A tryptophan, the second of an adjacent pair on a helix, is the most distinctive residue of this site on the Fe-S protein from Piscirickettsia salmonis. Its indole ring offers both a broad nonpolar face and a hydrogen-bond donor.

The target sequence: MIDDKATPCVGLCSTVYGDDVCRGCKRFYHEVIDWNQYDVSRKQKTWWRLEQLAVEILQPKIEIVDIEILRAQLDKHQIRYFRFQSPFCWAHALLRAGAEKINDITCYGLKLHRDYIQLSLVEFLHKIEDEFYQKSIDWFNDSIDEIEPIELFVHK

The starting minibinder, 65 residues long: QTPAERLIDMMEEIEPDIEEVYYYMKDNKEELERMIENGELSDEQQIAIMYFIPRHEDEFREIAQ

Predicted structure:
Amino acid sequence: MIDDKATPCVGLCSTVYGDDVCRGCKRFYHEVIDWNQYDVSRKQKTWWRLEQLAVEILQPKIEIVDIEILRAQLDKHQIRYFRFQSPFCWAHALLRAGAEKINDITCYGLKLHRDYIQLSLVEFLHKIEDEFYQKSIDWFNDSIDEIEPIELFVHK
Amino acid sequence: QTPAERLIDMMEEIEPDIEEVYYYMKDNKEELERMIENGELSDEQQIAIMYFIPRHEDEFREIAQ
């Protein structure tokens, strides 16, 4: 069953144990605690940051060779993803859900860059997750947690 | 299908027609704003719209001149 509430949470949040960044969703500690108090504009700032990080990490490491197959496979397997995000975020969701089970990722519209083709998908996911966590920590330490929202119509 | 649902469908196509989206937003501006003000859009729907506009800002500017 898909959760109707849009949140980056992926199940277990490590910030409960004093971490500055959630190891699952990569949100900052205060964002996890305050999420339900945020208005849409503030939630959107967090979504943008997480998307930017995912794209920066994945874009040099994978090729999305067939976006239609990728989205169809996510829908078929009932893997939660957010259509408003970059296809690289969709690819990340696929890897989190399926790295242990997927034998041939090209059947999902993805192709690992040749520098990573020797890794199992589990090893690749672990590398991606470590890098994502570290970049989010770096941004947390640099106090980069807000990007100016663009309000609908009225401010453009 | 509401105007907001139609707009989001257009925006969430794999290769959206940016000009079509621009004019649809322009042509339906008052109804879309009314729906937002009346709480007729979920957070996810509002985020989907708010994501699309800055992502395609250069294209929108070019269309609007």

Every structure and binding outcome here is a computed prediction, and none comes from an assay. Each candidate is made from the best binder so far, called the parent, and compared with it.

What happens if we change the binder's glutamate 12 to histidine in helix 1 and methionine 25 to glutamine in helix 2? The starting design has no reliable placement on the target, so neither has contacts to guide us.

Result: The candidate ranks lower. It too lacks a reliable placement, leaving no contacts to explain the drop.

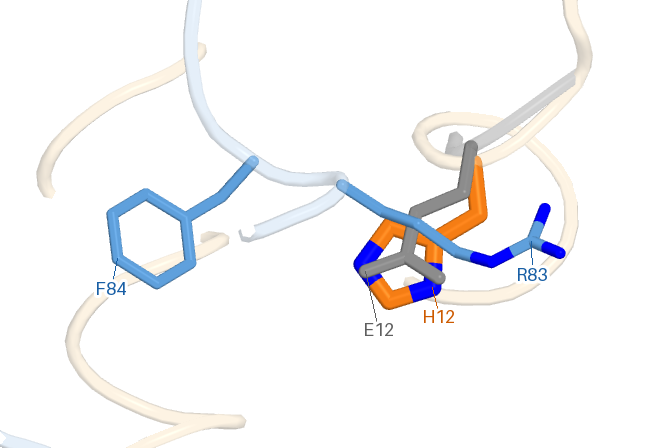
Glutamate 12 to histidine, with the old side chain gray, the new one orange, and target Arg83 and Phe84 blue. Each close-up shows one of several predicted models, with close polar atoms joined by dashes; the description keeps to bonds found in a majority of the models.

What about a charge reversal in helix 3, glutamate 57 to lysine, again with no contacts to go on?

Result: The modelled interaction gets weaker. The binder's position stays uncertain, and so does the cause.

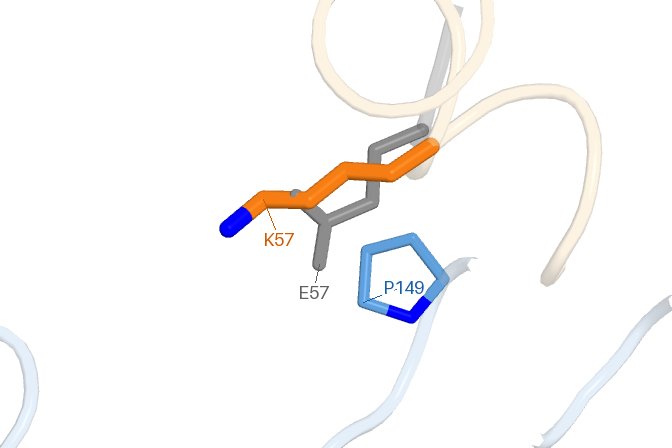
Glutamate 57 to lysine with target Pro149, the old binder laid onto the new pose.

Suppose we change proline 54 to glutamate, also in helix 3 of the unplaced starting design. Which way does it go?

Result: This candidate ranks higher and becomes the parent. The binder now has a credible position, with Glu54 hydrogen-bonding to target Gln44 and Trp48 and resting against Trp48 and Ile150. Removing proline may steady the helix, while the carboxylate probably helps locate it.

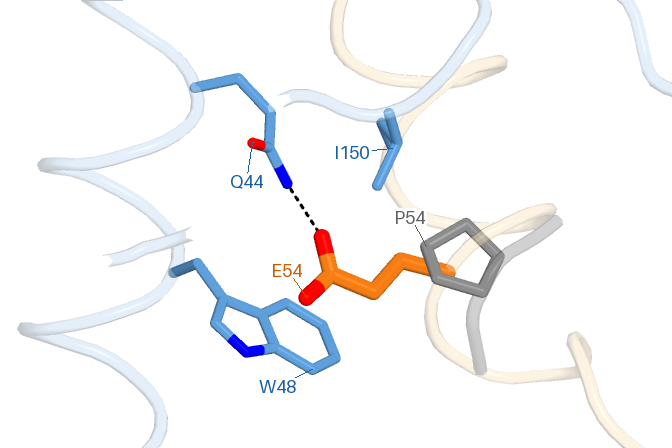
Proline 54 to glutamate, with target Gln44, Trp48 and Ile150.

In helix 3, the binder's Ala48 touches target Phe84. How does changing alanine 48 to methionine fare?

Result: The modelled interaction gets much weaker, and the binder can no longer be placed with confidence. The space beside target Phe84 is probably too tight for a long side chain.

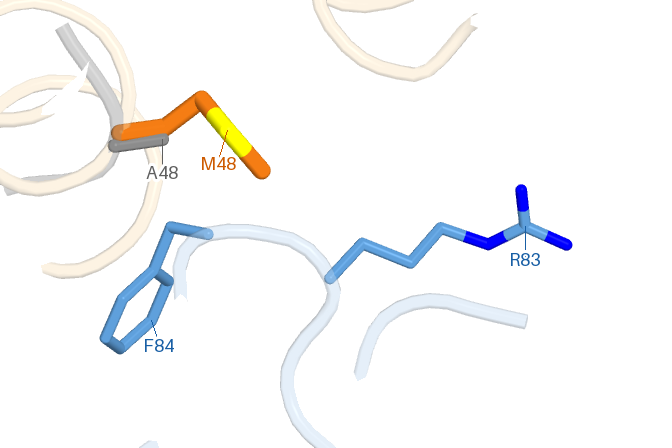
Alanine 48 to methionine, with target Arg83 and Phe84.

What if we change isoleucine 14 to tyrosine and glutamate 33 to threonine? The first lies in a loop against target Ile67, Glu68 and Arg71, while the second, in helix 2, makes no consistent contact.

Result: The pair ranks far lower, with no dependable docking. Tyrosine may crowd the loop contact, but this candidate cannot separate the two effects.

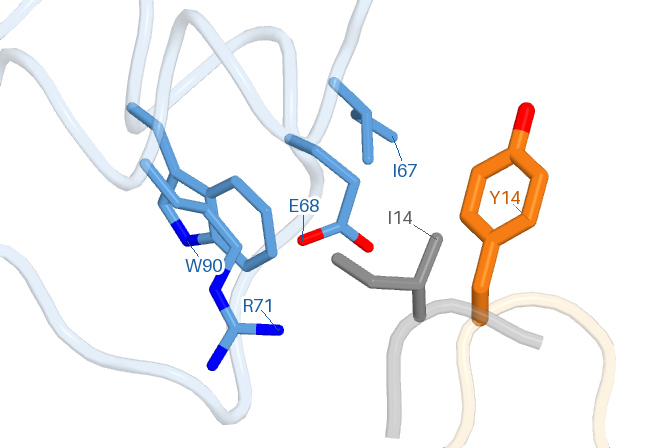
Isoleucine 14 to tyrosine, with target Ile67, Glu68, Arg71 and Trp90.

How does that same patch of the target respond to a smaller side chain, isoleucine 14 to valine?

Result: The modelled interaction weakens. Val14 still meets target Ile67 and Glu68 but loses Arg71, suggesting that the shorter reach costs useful contact.

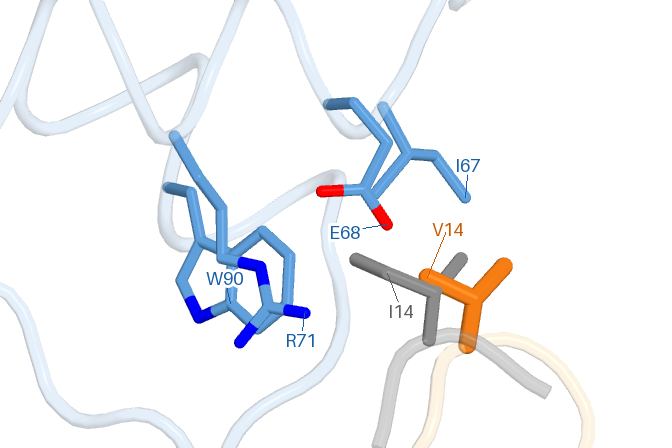
Isoleucine 14 to valine, with target Ile67, Glu68, Arg71 and Trp90.

And what of isoleucine 14 to tyrosine alone, replacing the residue that meets target Ile67, Glu68 and Arg71?

Result: It ranks lower, and the placement becomes unreliable. Tyrosine is thus unfavorable by itself, perhaps through its bulk. The earlier pair falls further, so threonine at binder position 33 may add a cost there.

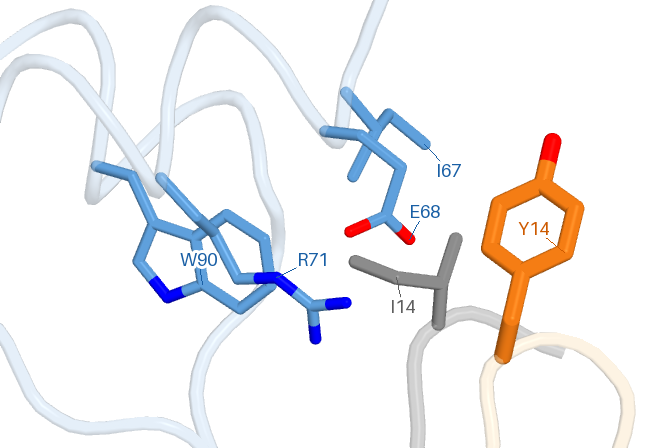
Isoleucine 14 to tyrosine, shown with target Ile67, Glu68, Arg71 and Trp90.

The binder's Met25, in helix 2, has no lasting contact with the target. What should we expect from methionine 25 to aspartate?

Result: A much weaker modelled interaction follows, without a trustworthy pose. Interface contacts do not explain this. Aspartate is charged and a poor helix former, so it may disturb the binder's own fold.

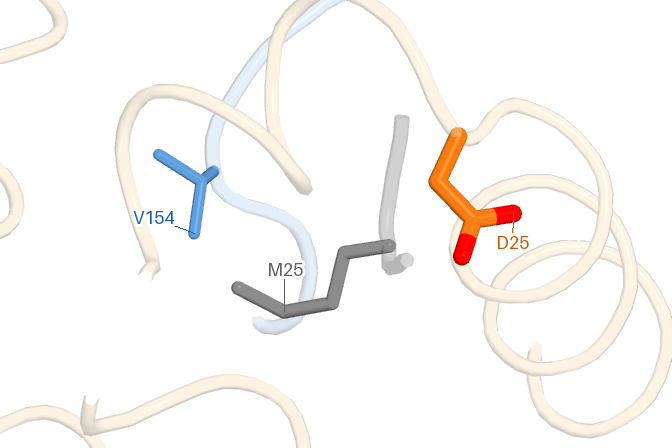
Methionine 25 to aspartate with target Val154, the variant laid onto the parent's pose.

What comes of pairing isoleucine 14 to threonine with lysine 29 to arginine? The isoleucine lies against target Ile67, Glu68 and Arg71, and the lysine, in helix 2, only grazes target Lys156.

Result: The candidate ranks lower and has no clear placement. Threonine is shorter and more polar than isoleucine, which may spoil the packing, though the arginine could also contribute.

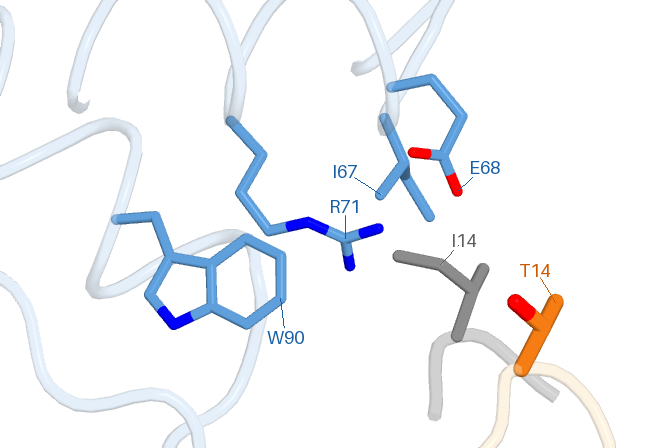
Isoleucine 14 to threonine, with target Ile67, Glu68, Arg71 and Trp90.

Back in helix 3, what do alanine 48 to serine and tyrosine 51 to isoleucine do together? The alanine touches target Phe84. The tyrosine lies against target Trp47, Trp48, Glu51 and Phe84, hydrogen-bonding to Glu51 and the Trp47 backbone.

Result: The modelled interaction gets weaker. The binder shifts, with Ser48 still on target Phe84 and Ile51 reaching only target Trp48 and Phe84. Binder Arg55 gains contact with target Trp48, but binder Asp43 approaches target Asp4. Lost contacts and repulsion between like charges may both matter, and neither substitution can be singled out.

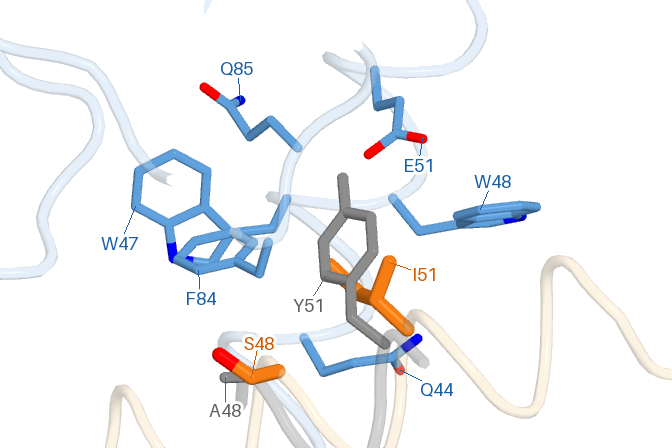
Tyrosine 51 to isoleucine and alanine 48 to serine, with target Trp47, Trp48, Glu51 and Phe84.

The binder's Glu54 hydrogen-bonds to target Gln44 and Trp48 and leans on Trp48 and Ile150. Where does glutamate 54 to alanine rank?

Result: It ranks far lower, and the docking becomes uncertain. Since alanine favors helices, the earlier gain probably reflects glutamate's own contacts and not merely the removal of proline.

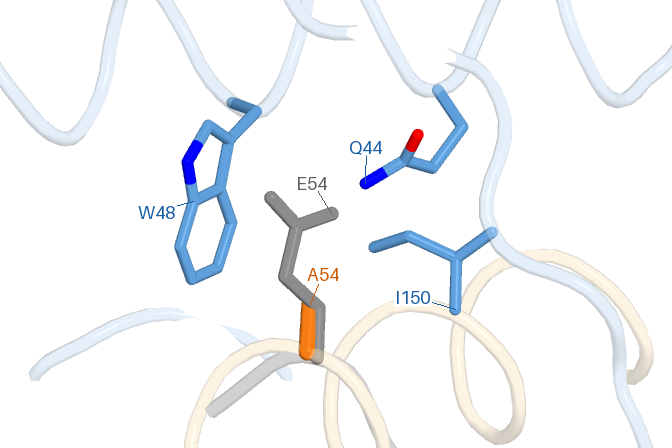
Glutamate 54 to alanine, with target Gln44, Trp48 and Ile150.

What about tyrosine 51 to methionine alone? This replaces the ring lying against target Trp47, Trp48, Glu51 and Phe84, along with its hydrogen-bonding hydroxyl.

Result: The modelled interaction gets much stronger, and this becomes the parent. The binder shifts, Met51 settles against target Gln44, Trp47, Trp48 and Glu51, and binder Arg55 gains contact with Trp48. A flexible, unbranched nonpolar chain probably fits the tryptophans better than a rigid ring, even without the hydrogen bonds.

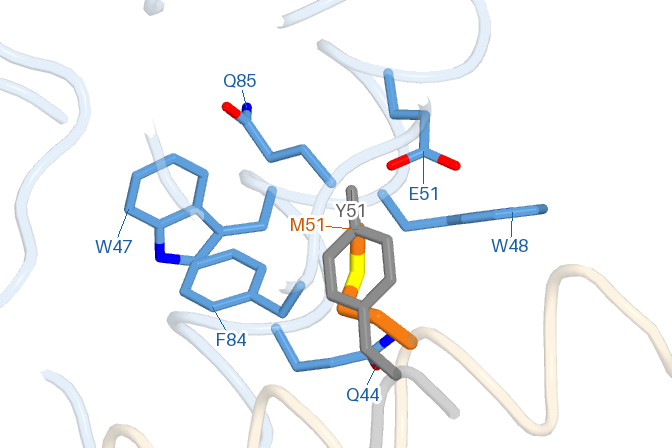
Tyrosine 51 to methionine, with target Gln44, Trp47, Trp48 and Glu51.

How do glutamate 44 to methionine and arginine 55 to lysine, both in helix 3, compare with this parent? The glutamate touches target Ala6 and Phe84. The arginine rests on target Trp48, forms a salt bridge with Glu51 and hydrogen-bonds to the Phe84 backbone.

Result: The ranking is essentially unchanged, so the parent stays. Met44 touches target Ile2, Asp3, Asp4, Trp47 and Phe84, and Lys55 keeps arginine's partners. Binder Ser42 gains a hydrogen bond to target Asp4, and binder Ile47 meets target Lys43. Either the added contacts are worth little, or the substitutions offset each other.

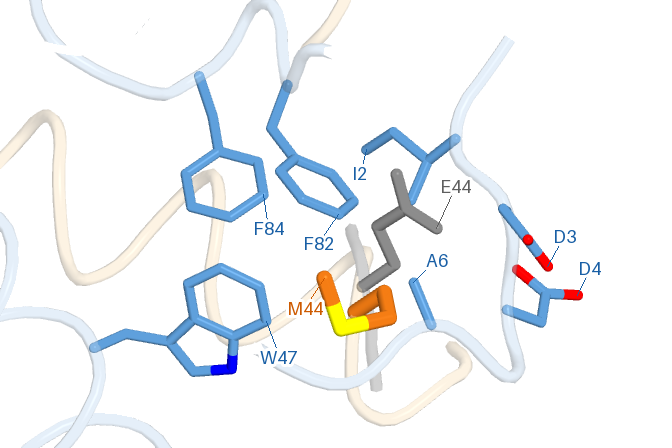
Glutamate 44 to methionine, with target Ile2, Asp3, Asp4, Ala6, Trp47 and Phe84.

What if glutamate 44 to methionine comes instead with isoleucine 14 to proline? In this parent the glutamate touches target Ala6 and Phe84, and the isoleucine touches target Ile67 and Glu68.

Result: The candidate ranks higher, and both substitutions carry forward. Pro14 meets target Glu68 and Arg71, while Met44 spans target Ile2, Asp3, Asp4, Ala6, Trp47 and Phe84. Binder Ser42 again hydrogen-bonds to target Asp4, although binder Glu15 nears the like-charged target Glu68 and binder Ile47 loses target Phe84. Proline may stiffen the loop while methionine broadens the interface, but neither is tested alone.

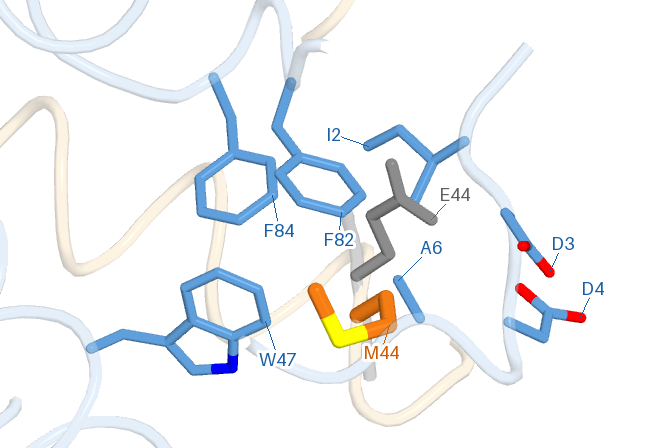
Glutamate 44 to methionine, shown with target Ile2, Asp3, Asp4, Ala6, Trp47 and Phe84.

The binder's Met51 now touches target Gln44, Trp47, Trp48, Glu51 and Phe84. What follows from methionine 51 to lysine?

Result: The modelled interaction weakens sharply, and no reliable pose remains. Lysine is similarly long and flexible, so the likely cost is burying a charge among aromatic rings, even with target Glu51 nearby.

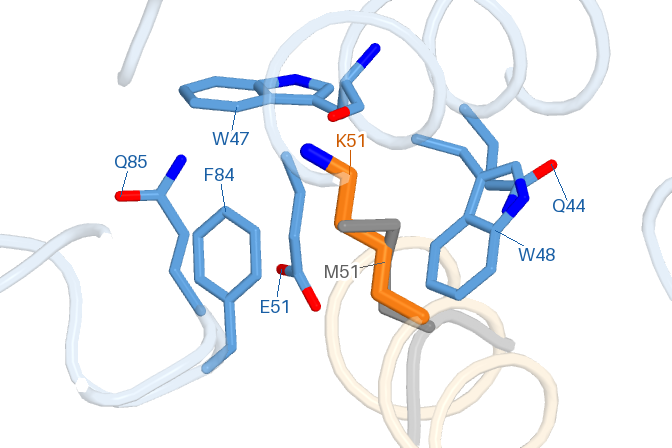
Methionine 51 to lysine with target Trp47, Trp48, Glu51 and Phe84, the variant laid onto the parent's pose.

In helix 3, the binder's Ile47 sits against target Lys43, Gln44 and Trp47. What does isoleucine 47 to methionine do?

Result: This one ranks lower. Met47 keeps those partners and adds target Phe84, while binder Pro14 and Met50 gain target Ile67 and Val40 respectively, and the like-charge pairing at target Glu68 eases. However, binder Ile8 loses target Ile2, and binder Ser42 loses its hydrogen bond to target Asp4. Those losses may outweigh the gains.

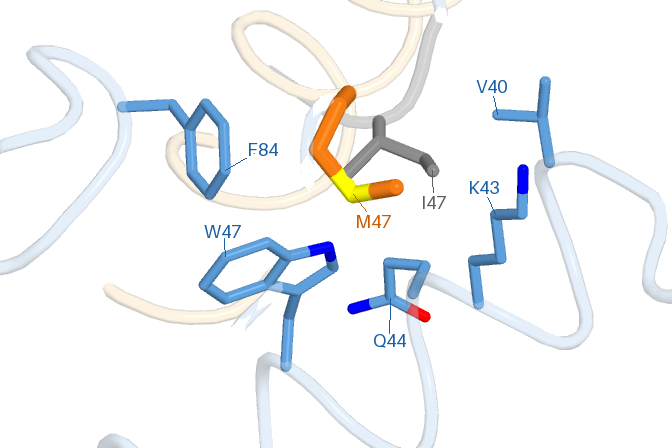
Isoleucine 47 to methionine, with target Val40, Lys43, Gln44, Trp47 and Phe84.

The best design overall carries isoleucine 14 to proline, glutamate 44 to methionine, tyrosine 51 to methionine and proline 54 to glutamate. It ranks far higher than the start, and its interface is predicted with confidence.

Its sequence: QTPAERLIDMMEEPEPDIEEVYYYMKDNKEELERMIENGELSDMQQIAIMMFIERHEDEFREIAQ

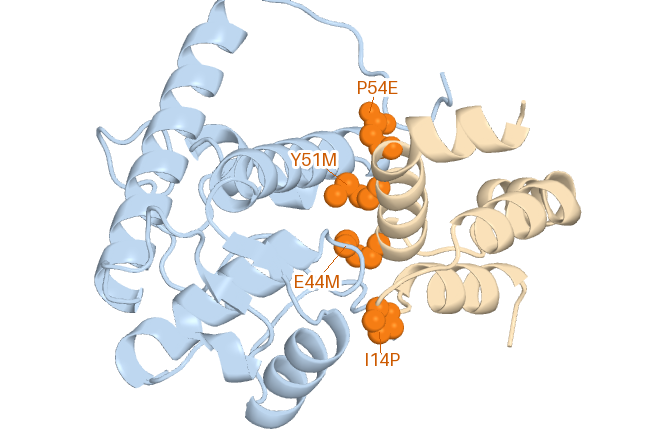
The final complex, with the target pale blue, the binder pale orange and the substituted side chains as orange spheres.

What, then, does this target want? The predictions favor a helix laid across its Trp47, Trp48 and Phe84. On the binder, the clearest preferences are flexible, uncharged methionine at 51 and glutamate at 54, which hydrogen-bonds to the target when introduced but retains only its packing against Trp48 in the final model. They also favor small alanine at 48 and branched isoleucine at 47, while binder Arg55 supplies a salt bridge to target Glu51. Methionine at 44, reaching the target's N-terminal loop, and proline at 14, beside target Glu68 and Arg71, are favored as a pair.

The predictions argue against lysine at binder position 51, alanine or proline at 54, methionine at 47 or 48, and tyrosine or valine at 14. They also disfavor aspartate at 25, a reminder that a residue can matter without steadily touching the target.